# Recognizing an acidic patch on XerC with a nanobody

A glutamate sits near the end of a helix in the core-binding domain of the tyrosine recombinase XerC from Chromohalobacter salexigens. With a pair of aspartates in the following loop, it forms an acidic patch, the site addressed here by a 126-residue nanobody.

Target sequence: MHAAVERFLHSLSGHASPATLDAYRRDLTALARFLEASGIDDWAALDVAQVRRFMGAERTRGLAPRSLARRRAALSRFADHLV

Starting nanobody: QVQLVESGGGLVQAGDSLRLSCAASGRDFSDYSMGWFRQALGKEREFVAVISSLVGSTYYTDSVKGRFTISRDNAKNTVYLQMNSLKPEDTAVYYCARRKRGTIAGYYDESGYAYWGQGTQVTVSS

Predicted complex (target, then binder):
Amino acid sequence: MHAAVERFLHSLSGHASPATLDAYRRDLTALARFLEASGIDDWAALDVAQVRRFMGAERTRGLAPRSLARRRAALSRFADHLV
Amino acid sequence: QVQLVESGGGLVQAGDSLRLSCAASGRDFSDYSMGWFRQALGKEREFVAVISSLVGSTYYTDSVKGRFTISRDNAKNTVYLQMNSLKPEDTAVYYCARRKRGTIAGYYDESGYAYWGQGTQVTVSS
């Protein structure tokens, strides 16, 4: 997994359960695959429009509201960590 | 400041396999997507393959799909191109290239790449 993602998850390791960290890892992996399919391969190029497109695609794919909320939380925390 | 050095080219017969290597200098190799392009005599340079930096997704031009495999070893700062079932049409100079940070150019677009190697010749005889 990309070093930026692992640094983020490590920063949470005293504050979040292992299950939460695993879920966040899956969420960020899904985002990364979505970005790469669109030709975006640098976290610095991530913007709000792409996050909205990703979340919209996940909703269309039928993710449950709880799963969408968790993904939104993971993405928001990760974006804050990247600053 | 980044140097890319290709190796592993040579003369082979149709149906043979060949593995190209590209050694990269500099820091933070794992943060960059890496690609291979090729240029046949008298033609424009064309995209062959890319391995992305985020989760390592790979993309190939149609003519090599199923025959070529791009891979990377971040500990060795090296990207590879395994070329199987080579055809005379694969004859070209092969270039390693590093993606620009933050680019929106497509993977096939040379303008998305900042650093290029000197190239290694691959010649496939019938």

All structures and outcomes below are computed predictions, plausible but untested by experiment. Numbering is sequential along each chain, not by an antibody scheme. Each candidate is made from, and compared with, the best design so far, called the working design.

## 1. L54G

Binder L54, in CDR2, packs against target H2, A32, L35, E36, D41 and W43, and its backbone hydrogen-bonds to E36. With glycine here, predicted affinity declines steeply, and the substitution is dropped. The model finds no reliable pose, probably because glycine leaves this partly hydrophobic pocket empty.

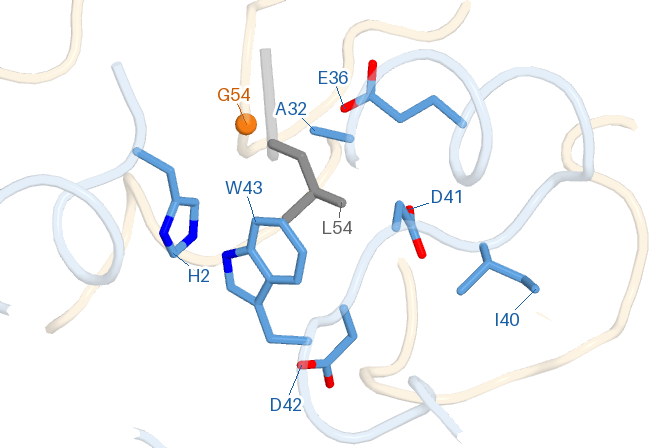
L54G overlaid on the earlier pose near target H2, A32, E36 and W43, with the old side chain gray, the new residue orange and target residues blue. Only one of the repeated predictions is pictured each time, with dashes for its possible hydrogen bonds; the discussion ignores those that don't recur across predictions.

## 2. S33G

Binder S33, in CDR1, hydrogen-bonds to target D41. With S33G, the modelled hold on the target tightens, and this becomes the working design.

G33 only grazes D41. Elsewhere, binder S57 gains a backbone hydrogen bond to target E36 while binder S52 loses its bond to that residue. Binder R101 gives up its packing and salt bridge with target D42 and settles against A44. Removing the side chain may let the loops seat better.

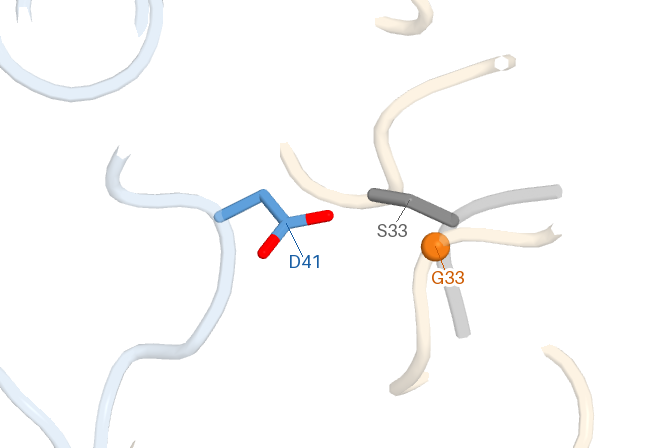
S33G beside target D41.

## 3. S57D

Binder S57, in CDR2, packs against target E36 and hydrogen-bonds to it through both side chain and backbone. Aspartate sends predicted binding sharply downward and is discarded. No dependable pose emerges. The likely cause is repulsion, since a negative charge replaces a hydrogen-bond donor beside the glutamate.

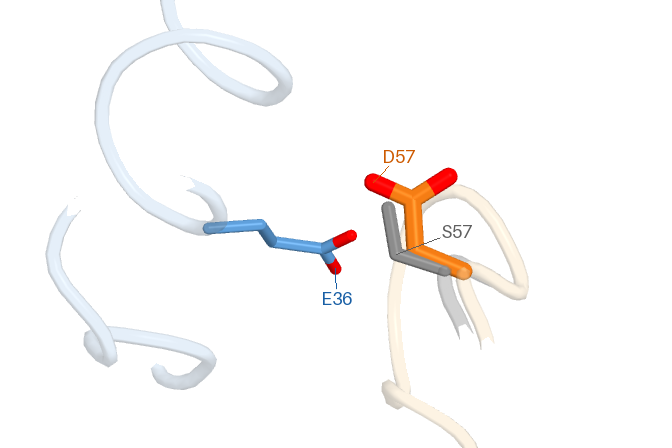
S57D overlaid on the earlier pose beside target E36.

## 4. Y59F and I104T

Binder Y59, in CDR2, hydrogen-bonds to the backbone of target E36, while I104, in CDR3, brushes target A45. Together the substitutions improve predicted affinity, and both are carried forward.

F59 lacks the hydroxyl and only skims E36 and A37, T104 still brushes A45, and binder R101 no longer packs on target A44. These contacts do not explain the gain, and this candidate alone cannot apportion it.

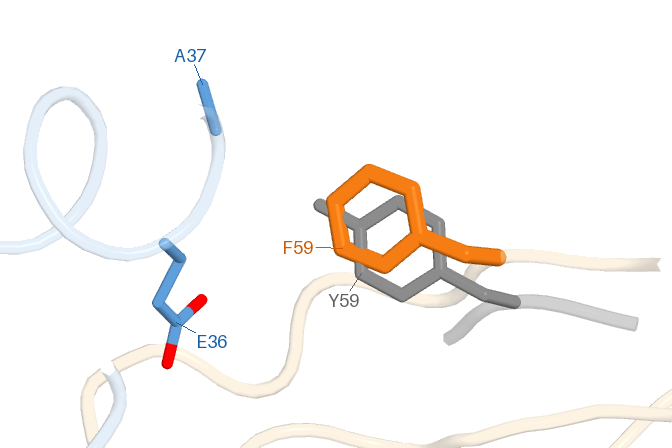
Y59F beside target E36 and A37.

## 5. F59Y

Binder F59 lightly touches target E36 and A37. With tyrosine restored, the computed hold is essentially unchanged, so F59 stays.

The hydrogen bond to the E36 backbone returns without evident benefit. Since either ring serves, the preceding gain more likely comes from I104T, which this candidate retains.

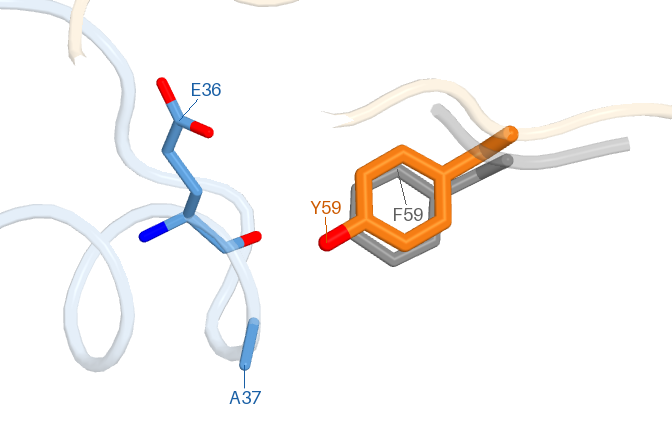
F59Y beside target E36 and A37.

## 6. S30F

Binder S30, in CDR1, makes glancing contact with target H2. Phenylalanine moves predicted binding neither up nor down and is not adopted. F30 finds no lasting partner on the target, suggesting that the position lies at the margin of the interface.

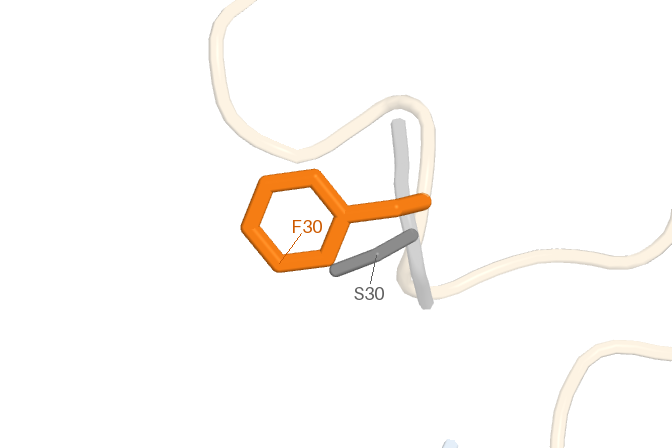
S30F, with no target residue near enough to be drawn.

## 7. G56P and F59P

In CDR2, binder G56 grazes target E36, and F59 grazes E36 and A37. With both changed to proline, predicted affinity falls far below that of the working design, and neither is kept.

The model cannot place the binder with confidence. Proline restricts the backbone and removes an amide hydrogen, so either substitution could distort the segment surrounding E36.

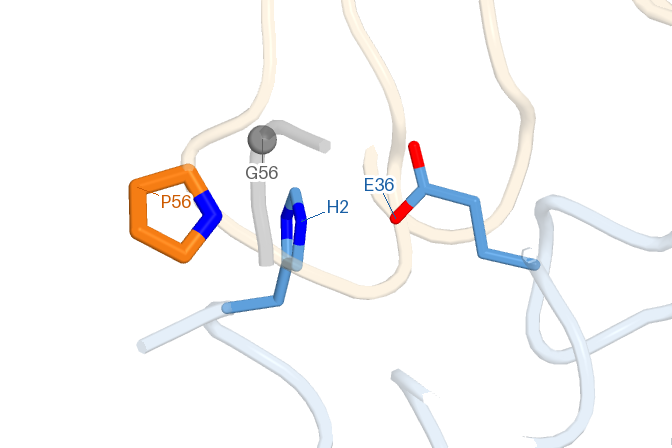
G56P near target H2 and E36.

## 8. L54I

Binder L54 occupies the pocket that includes target H2, A32, L35 and W43. With its isomer isoleucine, the modelled hold loosens, and leucine remains.

I54 keeps the backbone bond to target E36 and adds contact with D42, but no longer packs on L35 or E36. Binder S52 gains a hydrogen bond to E36 and packing on D41, yet these do not compensate. Branching nearer the backbone apparently fits the pocket less well, so shape matters alongside hydrophobicity.

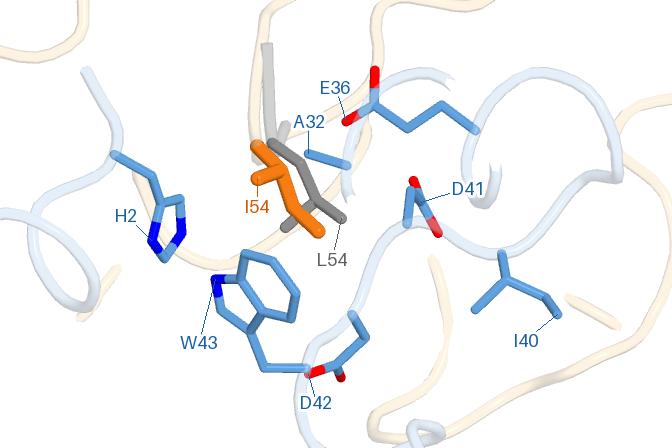
L54I among target H2, A32, E36, D41, D42 and W43.

## 9. S30T

Binder S30, just within reach of target H2, becomes threonine. Predicted binding shows no clear shift, and serine is retained. Like phenylalanine, T30 makes no persistent target contact, consistent with a peripheral position.

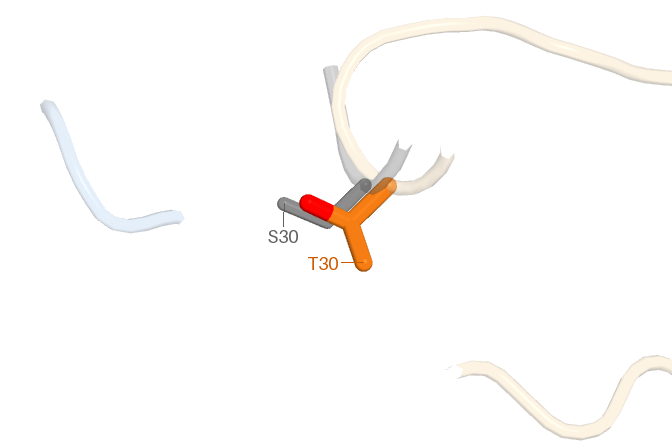
S30T, with no target residue close enough to appear.

## 10. S53L

Binder S53, in CDR2, hydrogen-bonds to the backbone of target D41. Leucine lowers predicted affinity and is set aside.

L53 packs on target H2 and D41, and binder R101 recovers its salt bridge with D42, but the hydrogen bond at position 53 is gone. A small polar side chain seems to suit this spot better than a bulky one.

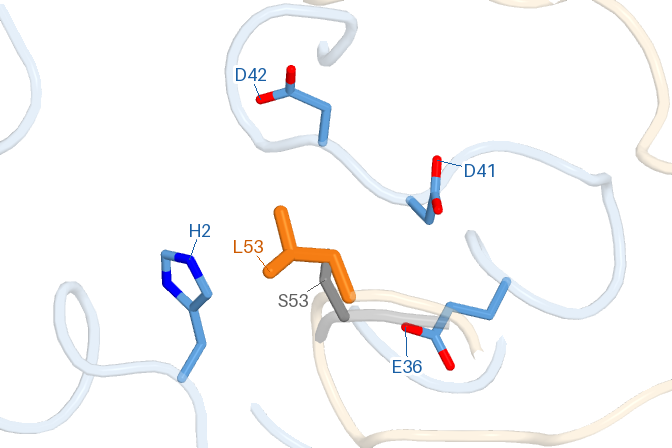
S53L near target H2, D41 and D42.

## 11. S52A

Binder S52, in CDR2, packs against target E36 but no longer hydrogen-bonds to it. With S52A, the computed hold strengthens, and alanine joins the working design.

A52 packs on both E36 and D41, and the backbone of binder G33 now hydrogen-bonds to D41. Shedding a hydroxyl with no target partner plausibly allows a closer fit and lowers the cost of displacing water.

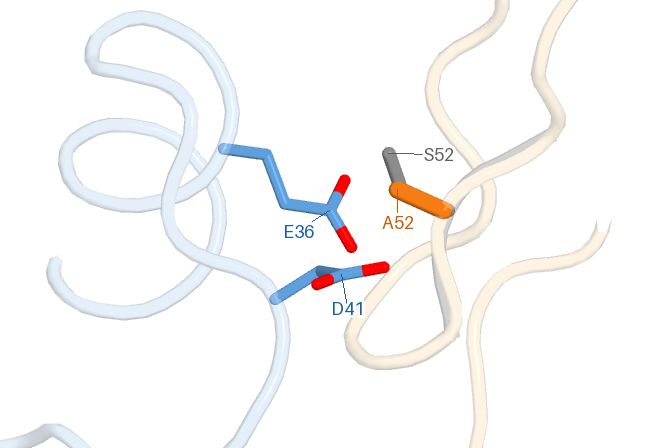
S52A beside target E36 and D41.

## 12. V55S

Binder V55, in CDR2, rests on target A32 and R33, with its backbone bonded to E36. Serine turns predicted binding steeply downward, so valine stays. No convincing pose is found. Serine could in principle keep the backbone bond, which points to lost nonpolar packing against the helix as the cause.

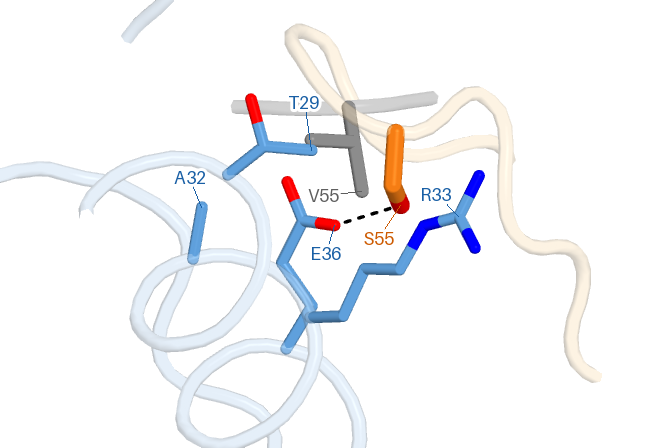
V55S near target T29, A32, R33 and E36.

## 13. V55R and R101K

Binder V55 lies against target A32 and R33, while R101, in CDR3, now only brushes target D42 and A44. The pair brings a large decline in predicted affinity, and neither substitution is carried forward.

The binder has no well-defined pose. A long, positive side chain beside target R33 may cause crowding and repulsion, though a contribution from R101K cannot be excluded.

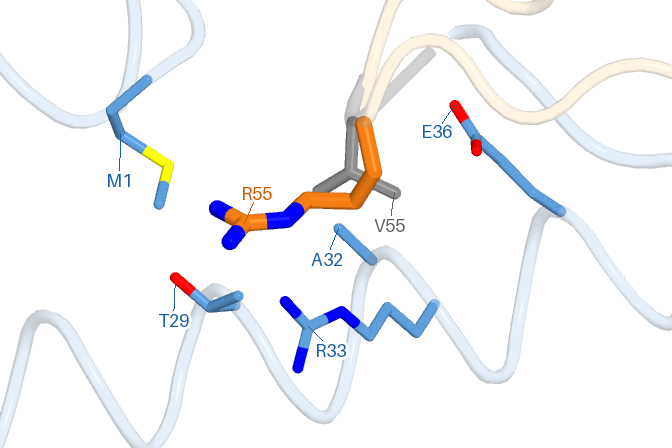
V55R overlaid on the earlier pose near target T29, A32, R33 and E36.

## 14. A52K

Binder A52 nestles against target E36 and D41. With lysine, the modelled hold weakens greatly, and alanine is kept.

K52 still packs on both acids and hydrogen-bonds to the E36 backbone, but forms no salt bridge. Meanwhile, binder G33, R99 and Y107 lose their hydrogen bonds to target D41, G39 and E36, respectively. Despite its complementary charge, lysine appears too large and displaces its neighbors.

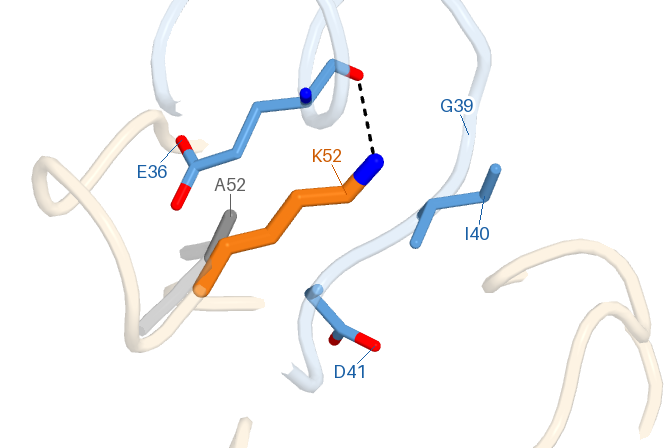
A52K near target E36, G39, I40 and D41.

## 15. Y107M

Binder Y107, in CDR3, packs on target E36, G39 and D41 and hydrogen-bonds to the E36 backbone. Methionine shifts predicted binding downward and is not retained.

M107 covers the same residues but loses the hydrogen bond, and binder R99 stops packing on D41. Tyrosine probably contributes both its hydroxyl and a rigid ring that helps position R99.

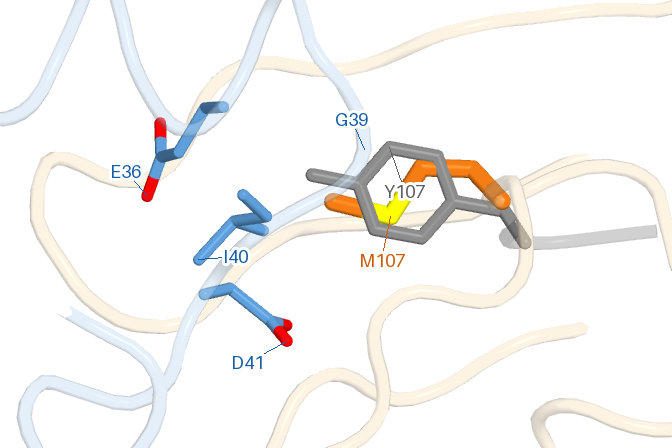
Y107M near target E36, G39 and D41.

## 16. S53R

Binder S53, hydrogen-bonded to the backbone of target D41, becomes arginine. Predicted affinity drops sharply, and serine stays.

R53 retains that bond, packs on D41, hydrogen-bonds to target H2 and forms a salt bridge with D42. Binder F59 also packs on target A37. However, D41 loses its hydrogen bond with binder G33 and its packing with A52 and R99. As with leucine, bulk seems the likely problem, here disturbing the fit around D41.

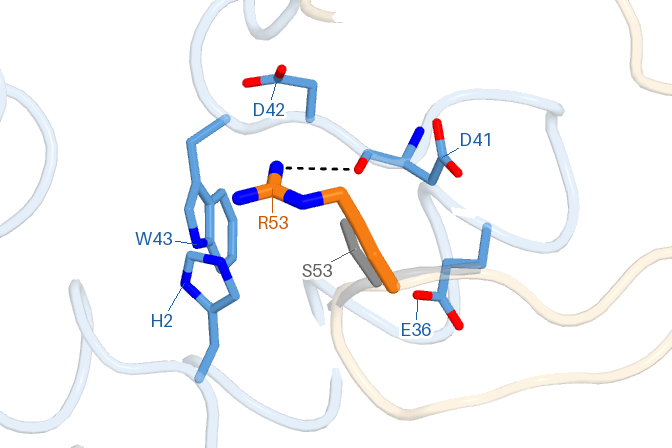
S53R near target H2, D41, D42 and W43.

## The resulting design

The best design overall is candidate 11, which carries S33G, S52A, Y59F and I104T. It is predicted to bind far better than the starting nanobody, although confidence in its modelled interface is only moderate.

Final nanobody: QVQLVESGGGLVQAGDSLRLSCAASGRDFSDYGMGWFRQALGKEREFVAVIASLVGSTFYTDSVKGRFTISRDNAKNTVYLQMNSLKPEDTAVYYCARRKRGTTAGYYDESGYAYWGQGTQVTVSS

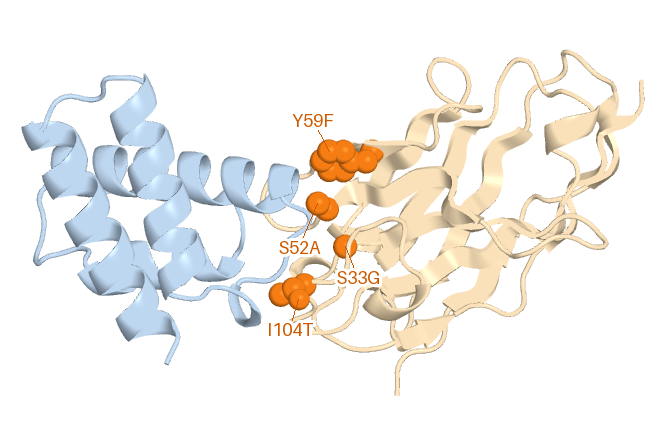
The final complex, with the target pale blue, the binder pale orange and side chains that differ from the start as orange spheres.

## What the target asks of a binder

The predictions favor an interface built around target E36 and D41. In CDR2, they call for leucine at 54 to fill the pocket by target L35 and W43, and a compact nonpolar valine at 55 against the helix. Serines at 53 and 57 supply hydrogen bonds to the D41 backbone and to E36. Glycine at 33 and alanine at 52 appear to allow close approach.

In CDR3, tyrosine is preferred to methionine at 107. Binder R99 forms a salt bridge with target D41, and the G102 backbone bonds to D42, though neither position was varied. Threonine is tentatively favored at 104. Position 30 tolerates the changes tried, and 59 accepts phenylalanine or tyrosine.

The predictions argue against a negative charge at 57, loss of nonpolar packing at 54 or 55, paired prolines at 56 and 59, and bulk at 52 or 53. Even on this acidic patch, added positive charge is not expected to repay a disturbed fit.